# Aspartate carbamoyltransferase regulatory chain: reading a minibinder interface swap by swap

The target is the regulatory chain of aspartate carbamoyltransferase, and the binder is a 67-residue minibinder.

Target sequence: MKQLKVDAIKDGTVIDHIPAGKAMKVLNILKLKDSDVVMVGVNLASRKFAKKDLIKIENRELSGDEVDRIALIAPDANISIIRNFEVVKKSEVNIPEKLSAIIVCQNHKCITNTEPVTTCFYVEARNPIMVRCHYCEKSFGADEIKIAGIPVLAVN

Starting binder sequence: DPELERALAELQRRFQERFRKQKDPEAAQALMLQILQEAYDRFTKKFNRQVVLRPDFKGKSVELYFD

In silico complex, binder last:
């Protein structure tokens, strides 16, 4: 099975090995501007027969906060920095042990939902992912985690 | 594939109708992401195809490329 070719970029960032179906969540994290040039590879073939998504962004590097949010969605993703059509740096993402301002607490009674208190979560387990809220001390699994700042797109 | 072509034509029609009504730049960007998600869902789930999406946020359009 051959992967559909996504055009090379001269300078920018490639986010590879995004789980199939997750590219749009990753794209939302990036908060793109009108001037950004982006290509999104969707449902691409992988060497291990698993499907993947891929994002290429011209002339942009990611912040540490963006990488941390991406890691929560795509824990096996790779981030490559491209200069003059060459990979100059390649990094695997890693979910940090402490997540500040990234996860919204699903406990409605948590102080972070009633007052202007920044959320803080600690990773309890990684496979599958489990996080614990610092304030209310409740734990949440992968299906319960809601990332802050990702809009709901089902308006019609 | 006539079914694929019909799905593309439907998506393009809905896309242009929605953009014609949207004047707010931030809402137009959110609408672009919504349209990209709709394209993603249709072409991965119904047709199980690889696709490359090239959004043009300024031009309010998206190009699609298939194997």
């Amino acid at each position: 099975m051959k992967q559909l070719k996504v055009d090379a970029i001269k300078d920018g960032t490639v986010i590879d090995h995004i789980p199939a179906g997750k590219a749009m969540k990753v794209l939302n994290i990036l908060k793109l501007k009108d001037s950004d040039v982006v290509m999104v590879g969707v449902n691409l073939a992988s060497r291990k027969f698993a499907k993947k998504d891929l994002i290429k962004i011209e002339n942009r590097e990611l912040s540490g906060d963006e990488v941390d949010r991406i890691a929560l969605i795509a824990p096996d993703a790779n981030i490559s920095i491209i200069r003059n059509f060459e990979v100059v740096k390649k990094s695997e993402v890693n979910i940090p042990e402490k997540l500040s301002a990234i996860i919204v607490c699903q406990n409605h009674k948590c102080i972070t939902n009633t007052e202007p208190v920044t959320t803080c979560f600690y990773v309890e387990a990684r496979n599958p992912i489990m996080v614990r809220c610092h304030y209310c001390e409740k734990s949440f699994g992968a299906d319960e985690i809601k990332i802050a700042g990702i809009p709901v797109l089902a308006v019609n | 594939d006539p079914e694929l072509e019909r799905a593309l034509a439907e998506l393009q029609r809905r896309f242009q109708e929605r953009f014609r009504k949207q004047k707010d730049p931030e809402a137009a960007q959110a609408l672009m992401l919504q349209i990209l998600q709709e394209a993603y869902d249709r072409f991965t789930k119904k047709f199980n195809r690889q696709v490359v999406l090239r959004p043009d946020f300024k031009g309010k359009s998206v190009e699609l490329y298939f194997d």

No lab measurements stand behind any of this: the structures and the binding outcomes are all computed.

In the starting model, the binder lies against the target with its second helix, its first strand and the loops around them. On the helix, Leu33 and Leu36 rest on the target's Leu27 and Met24, while Tyr40 reaches Gly21, Val42 and Asp53. The strand lines up with a target strand, where binder Val51 and Leu53 form backbone hydrogen bonds with target Val42 and Val40. Between helix and strand, Gln50 works along target Lys2 to Ala45, and Arg54 forms a salt bridge with target Asp7. Each candidate below is compared with the parent, meaning the best design so far.

## Gln50, Tyr40 and the strand beside them

The first candidate combines R18N, Q50I and K58Y. If these swaps are made, the binder is predicted to bind the target far worse, so the parent stays. In the parent, the Gln50 side chain hydrogen-bonds to the backbone of target Lys2, Leu4 and Ala45. Isoleucine cannot form those bonds, a likely part of the problem. Arg18 has no steady contact and Lys58 only grazes target Asp34. The model can't place this candidate reliably, so its new contacts can't be read, and the blame can't be divided.

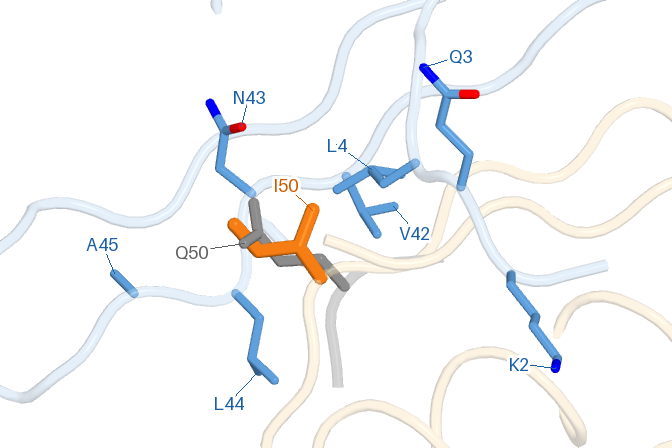
Close-up of binder Q50I near target Leu4, Leu44 and Ala45, with the old side chain gray, the new one orange and the target's residues blue. Each close-up shows one of several predicted models, with close polar atoms joined by dashes; the discussion ignores those that don't recur across predictions.

Next come Y40H on the helix and L53M on the strand. Carrying both, the modelled complex appears about as stable as the parent, which is kept. His40 still bonds to the backbone of target Gly21 but loses Asp53. Met53 keeps the backbone pairing with target Val40 and adds contact with Met24. The likely reading is that a polar ring and a flexible greasy chain preserve most of what was there.

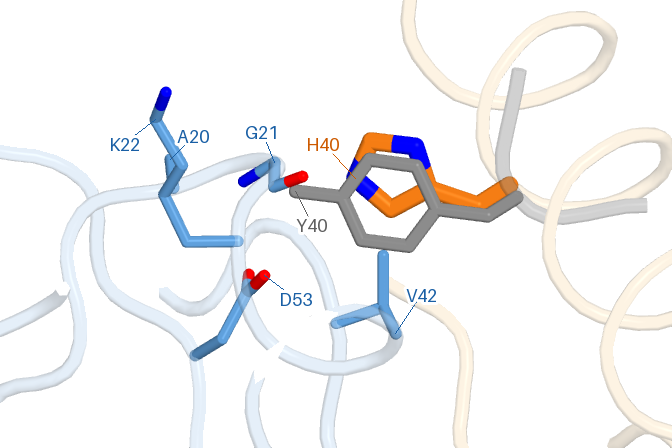
Close-up of binder Y40H near target Gly21, Val42 and Asp53.

Another candidate pairs Q50I with D67Y, at the binder's last residue. The variant probably binds less strongly, by prediction, and the parent stands. Tyr67 gains a real contact with target Leu4, which Asp67 only grazed. Ile50, however, is left with faint touches on Val42, Asn43 and Leu44. The lost polar bonds at 50 plausibly outweigh the new aromatic contact, though the two swaps are not separated.

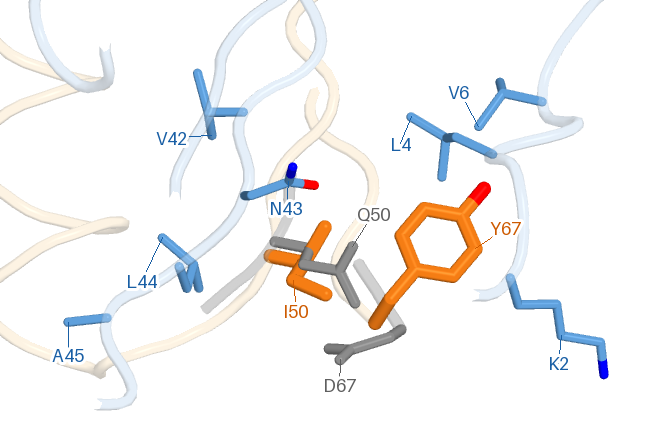
Close-up of binder Q50I and D67Y near target Leu4, Asn43 and Leu44.

## Helix 2, the strand and the C-terminal end

This candidate carries A28R and T44V on the helix and P55Y on the strand. Together they likely make the binder, relative to the parent, a far tighter one in the predictions, and all three go forward into a new parent. Arg28 forms a salt bridge with target Asp34, where alanine had no steady contact. Val44 packs on Val42 as well as Asn43. Tyr55 pairs backbone to backbone with Val38, something proline's ring hinders. The whole pose also shifts, and Gln50 gives up its bond to Lys2, so no single swap can claim the gain.

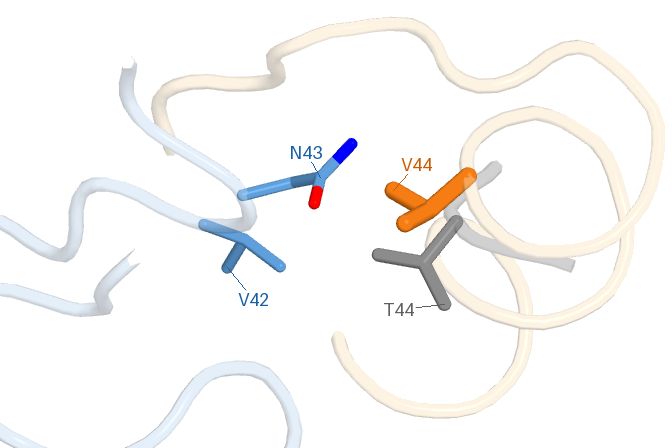
Close-up of binder T44V near target Val42 and Asn43.

From that parent, K58D, Y65A and D67N are tried together. The predicted interaction keeps roughly the strength of the parent, which is retained. Asp58 holds the backbone pairing with target Asp34 but drops the packing on Ser35. Ala65 loses tyrosine's contacts with Lys2 and Gln3 and its bond to the backbone of Lys5, touching Leu4 instead. Asn67 merely brushes Leu44. Why these losses cost so little is not clear from the contacts; Arg54 does pick up Leu4.

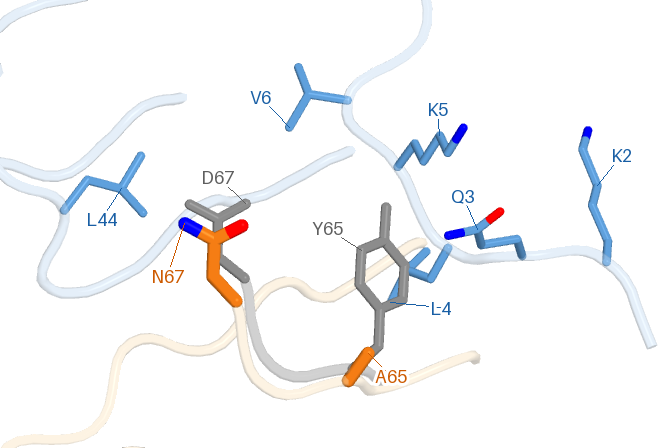
Close-up of binder Y65A and D67N near target Lys2, Gln3, Lys5 and Leu44.

Here Q29K on the helix is joined by D67N, this time without the other two swaps. If the binder is edited this way, it is expected to bind the target more strongly, and both swaps are carried forward. The Lys29 side chain bonds to the backbone of target Asn28 and Leu30, where glutamine only packed on Leu32. Asn67 now bonds to the backbone of Lys5 and keeps its contact with Leu44. New polar bonds at both sites are a fair explanation, but the credit stays shared.

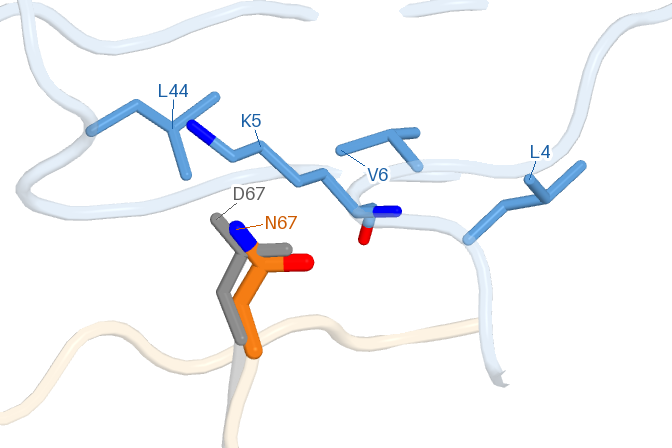
Close-up of binder D67N near target Lys5 and Leu44.

## From the Gln50 loop along the strand

Q50I returns, now with D56T on the strand. If these swaps are made, the binder is predicted to bind the target worse, and the parent remains. Gln50 in this pose packs on Asn43 and Leu44; Ile50 keeps only Leu44. Thr56 just grazes Val37, on which Asp56 packs. Contacts by helix residues Met32 and Gln37 thin out too. Less packing is the probable reason, with neither swap isolated.

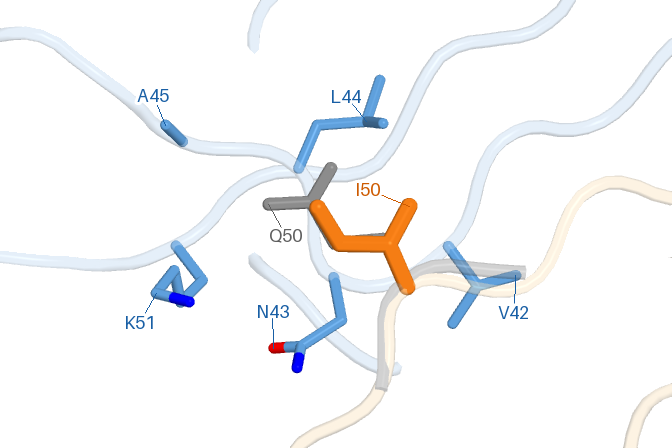
Close-up of binder Q50I near target Asn43 and Leu44.

The next candidate spans helix and strand with L33I, Y40R and L53F. Carrying them, the complex appears roughly as stable as the parent in the model, and the parent is unchanged. Ile33 keeps target Met24 and Asn28 but loses Leu27. Arg40 keeps Gly21 and gives up Met24 and Val42. Phe53 holds the backbone pairing and also packs on Val40. That added aromatic contact may offset the helix losses.

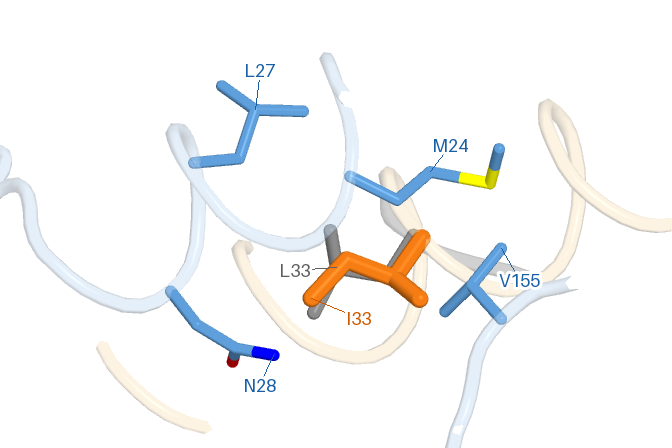
Close-up of binder L33I near target Met24, Leu27 and Asn28.

K23Q and D24I sit in the loop before helix 2, and V51E opens the strand. This variant probably binds far less strongly, according to the predictions, so the parent is kept. Lys23 and Asp24 have no steady target contact, whereas Val51 pairs with target Val42 through its backbone. The model gives no trustworthy placement for the candidate. A charged glutamate in place of greasy valine is the likeliest suspect, but only that.

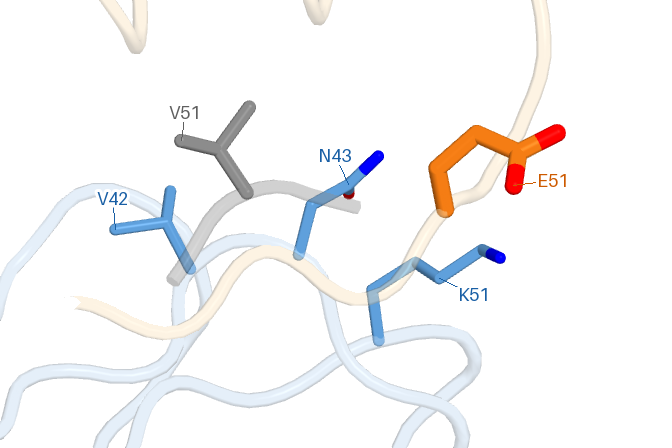
Close-up of binder V51E near target Val42 and Asn43, with the variant laid onto the earlier design's pose.

## The ends of helix 2 and the strand

P25D at the start of the helix is tried with N67L at the chain's end. The pair likely makes the binder, relative to the parent, neither tighter nor looser to any clear degree, by prediction, and the parent stays. Asp25 packs on target Lys33 and bonds to the backbone of Asp34, yet sits near that residue's like charge, and Arg28's salt bridge disappears. Leu67 swaps a polar bond to Lys5 for packing on Leu4 and Lys5. Gains and losses seem to balance.

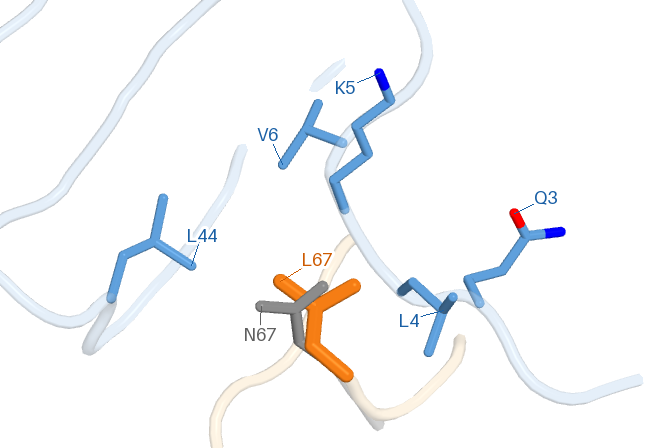
Close-up of binder N67L near target Leu4, Lys5 and Leu44.

P25A, L53F and K58D form the next candidate. Its predicted interaction loses strength against the parent, which is retained. Ala25 makes a backbone hydrogen bond to target Asp34, and Phe53 again pairs with and packs on Val40. Asp58 has no steady contact, whereas Lys58 pairs with Asp34 and packs on Ser35. Putting a negative charge beside Asp34 is a plausible cost, although the other swaps may contribute.

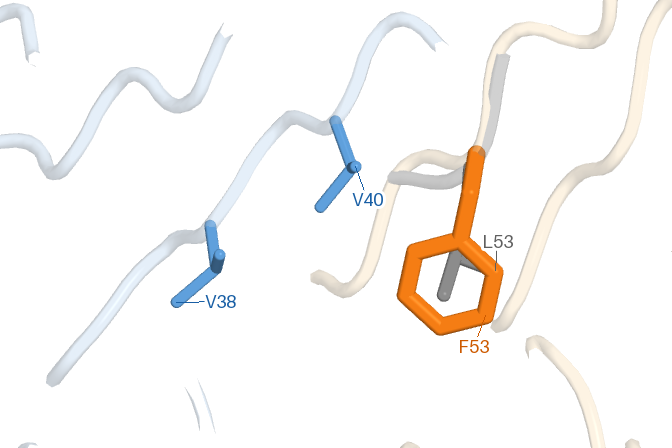
Close-up of binder L53F near target Val38 and Val40.

V51W and D56F place two aromatic residues on the strand. If the binder is edited this way, it is expected to bind the target far less strongly, and the parent holds. Locally this is puzzling: Trp51 keeps the pairing with Val42 and packs on it too, while Phe56 still packs on Val37. Elsewhere, Arg28 loses its salt bridge and Met32 its contacts with Leu32 and Val38. The bulk of the new rings may disturb the fit.

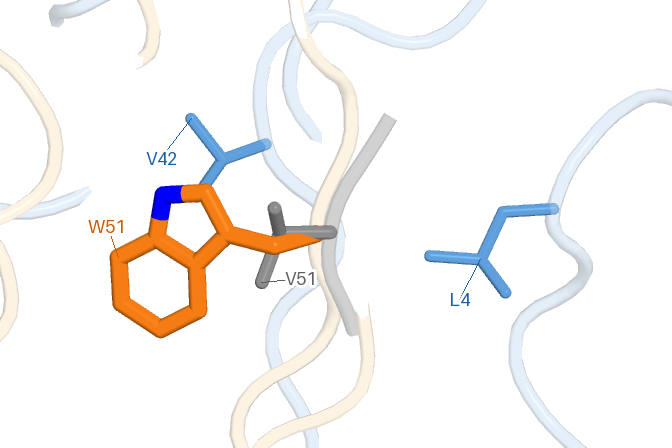
Close-up of binder V51W near target Leu4 and Val42.

## The Phe57 loop and the strand's backbone pairing

F57L and K58E alter the loop after the strand, and Y65I the second strand. If these swaps are made, the binder is predicted to bind the target worse, so the parent is not replaced. Phe57 packs on target Leu32, Asp34, Asp36 and Val38 and pairs with Asp36; Leu57 keeps only Asp34. Glu58 barely meets Asp34 and Ser35. Ile65 does gain Leu4. Losing the broad aromatic ring likely matters, as may the added negative charge.

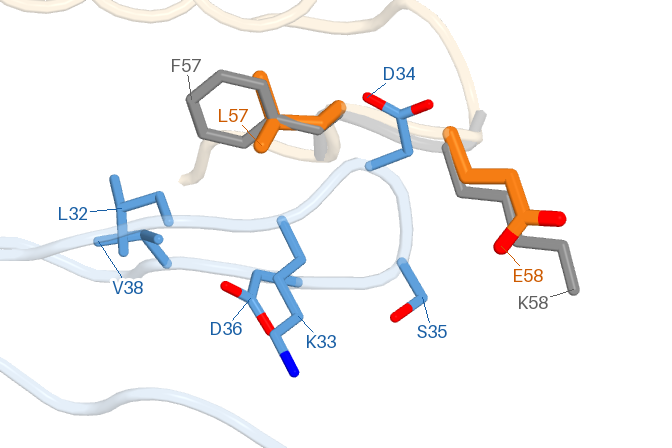
Close-up of binder F57L and K58E near target Leu32, Asp34, Ser35, Asp36 and Val38.

D24E and Y55M make a smaller candidate. Carrying them, the modelled complex appears about as stable as the parent, which stays. Residue 24 has no steady contact either way. Met55 keeps the backbone pairing with target Val38, and that probably explains why the tyrosine side chain can be replaced here.

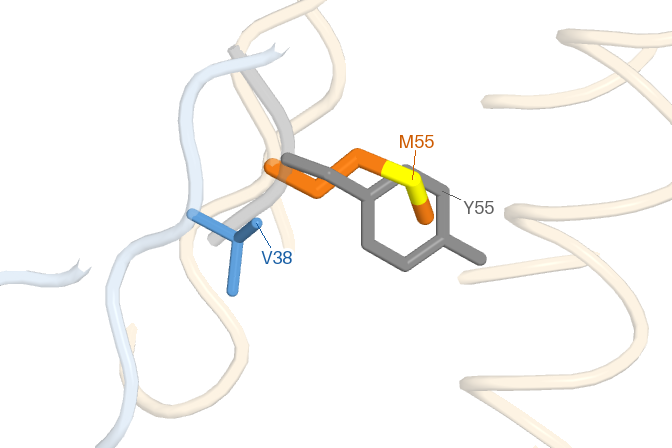
Close-up of binder Y55M near target Val38.

R49K and V51A change neighbors on either side of Gln50. The variant probably binds far less strongly, in the model's view, and the parent survives. Yet Lys49 keeps its backbone bond to target Asn43, and Ala51 keeps its pairing with Val42. The listed contacts therefore don't explain so large a drop; alanine's smaller side chain may leave the strand less well filled.

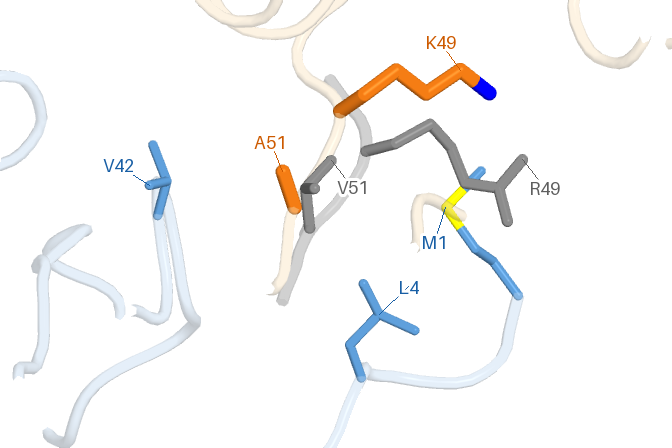
Close-up of binder V51A and R49K near target Leu4 and Val42.

## The helix's greasy face and the Gln50 loop again

V44Y on the helix meets L53V on the strand. The pair likely makes the binder, relative to the parent, a looser one by prediction, and the parent is kept. Tyr44 actually touches more of the target, adding Ala20 and Val42 to Asn43, and Val53 keeps its pairing with Val40. Phe57 loses Val38 and Lys58 loses Ser35. Tyrosine's extra size may strain the fit, but the contacts don't settle it.

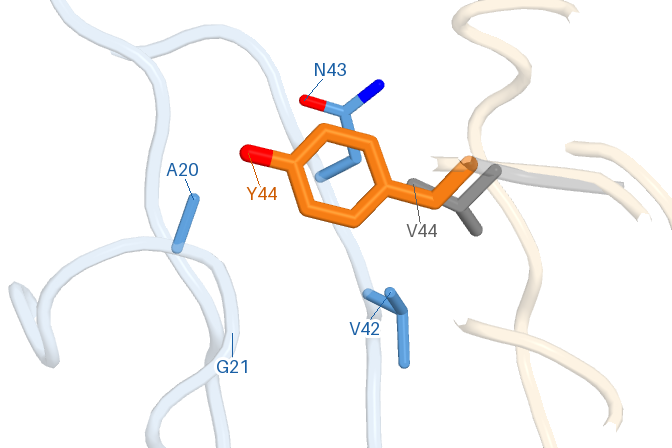
Close-up of binder V44Y near target Ala20, Val42 and Asn43.

L33Y, L36M and L53D change greasy positions on helix and strand. The predicted interaction loses a great deal of strength against the parent, which stays. Tyr33 retains its neighbors, Met36 drops Val40, and Asp53 keeps its backbone pairing. The pose shifts, however, and Arg28's salt bridge goes, though Lys29 gains one with target Asp34. A charged aspartate among greasy residues is a reasonable suspect, not a proven one.

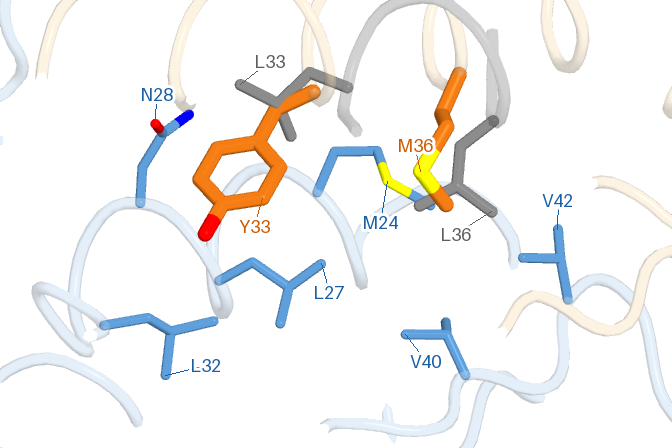
Close-up of binder L33Y and L36M near target Met24, Leu27, Asn28 and Val40.

Q50M and Y55N are tried together. If the binder is edited this way, it is expected to bind the target less strongly, and the parent stands. Met50 still packs on Asn43 and Leu44, and Asn55 still pairs with Val38. Nearby, Asn67 loses Leu44 and Lys58 loses Ser35. The direct contacts give no clear reason.

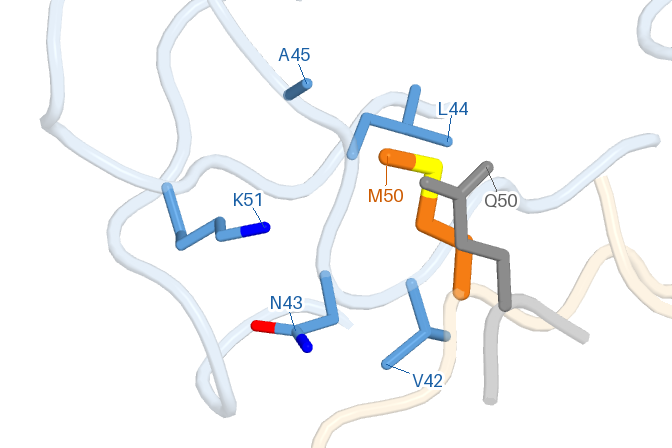
Close-up of binder Q50M near target Asn43 and Leu44.

## The best design and what this target wants

The best design carries A28R, Q29K, T44V, P55Y and D67N, and is predicted to bind far better than the start.

Final binder sequence: DPELERALAELQRRFQERFRKQKDPEARKALMLQILQEAYDRFVKKFNRQVVLRYDFKGKSVELYFN

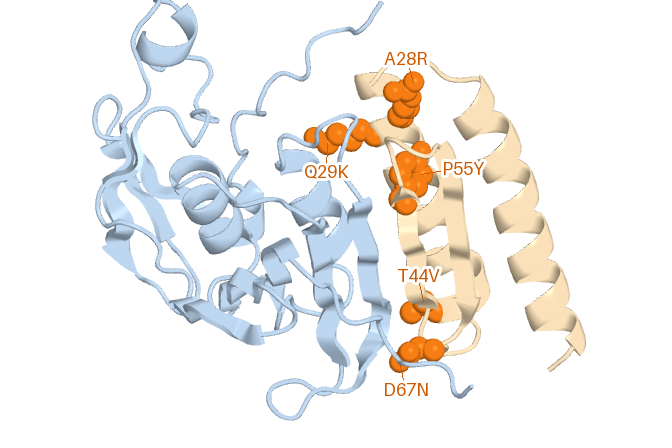
The whole final complex, with the target pale blue, the binder pale orange and the side chains that differ from the start shown as orange spheres.

The predictions favor a binder that pairs its strand with the target's, through residues 51, 53 and 55 against target Val42, Val40 and Val38. Pairing alone is not enough. At 51, keep valine: glutamate, tryptophan and alanine all sit in candidates that fall far behind, though never alone. Position 53 seems to accept methionine or phenylalanine, while aspartate is best avoided. At 55, tyrosine or methionine looks suitable, and proline is a poor choice for a pairing strand.

On the helix, greasy side chains at 32, 33 and 36 suit target Met24, Leu27 and Val40, and position 40 tolerates several replacements. Valine at 44 looks a safer choice than tyrosine. Positive residues at 28 and 29 suit the acidic Asp34 and the exposed backbone around Asn28 and Leu30, although Arg28's salt bridge can vanish without a clear penalty.

In the loops, keep Gln50, since isoleucine and methionine appear only in weaker candidates. Phe57 and Lys58 also look worth keeping, with negative charge at 58 a risk beside Asp34 rather than a certain fault. At 67, asparagine can bond to Lys5's backbone, but it helps only in some company, and leucine does about as well. Most swaps were tested in groups, so these are leanings to test one at a time.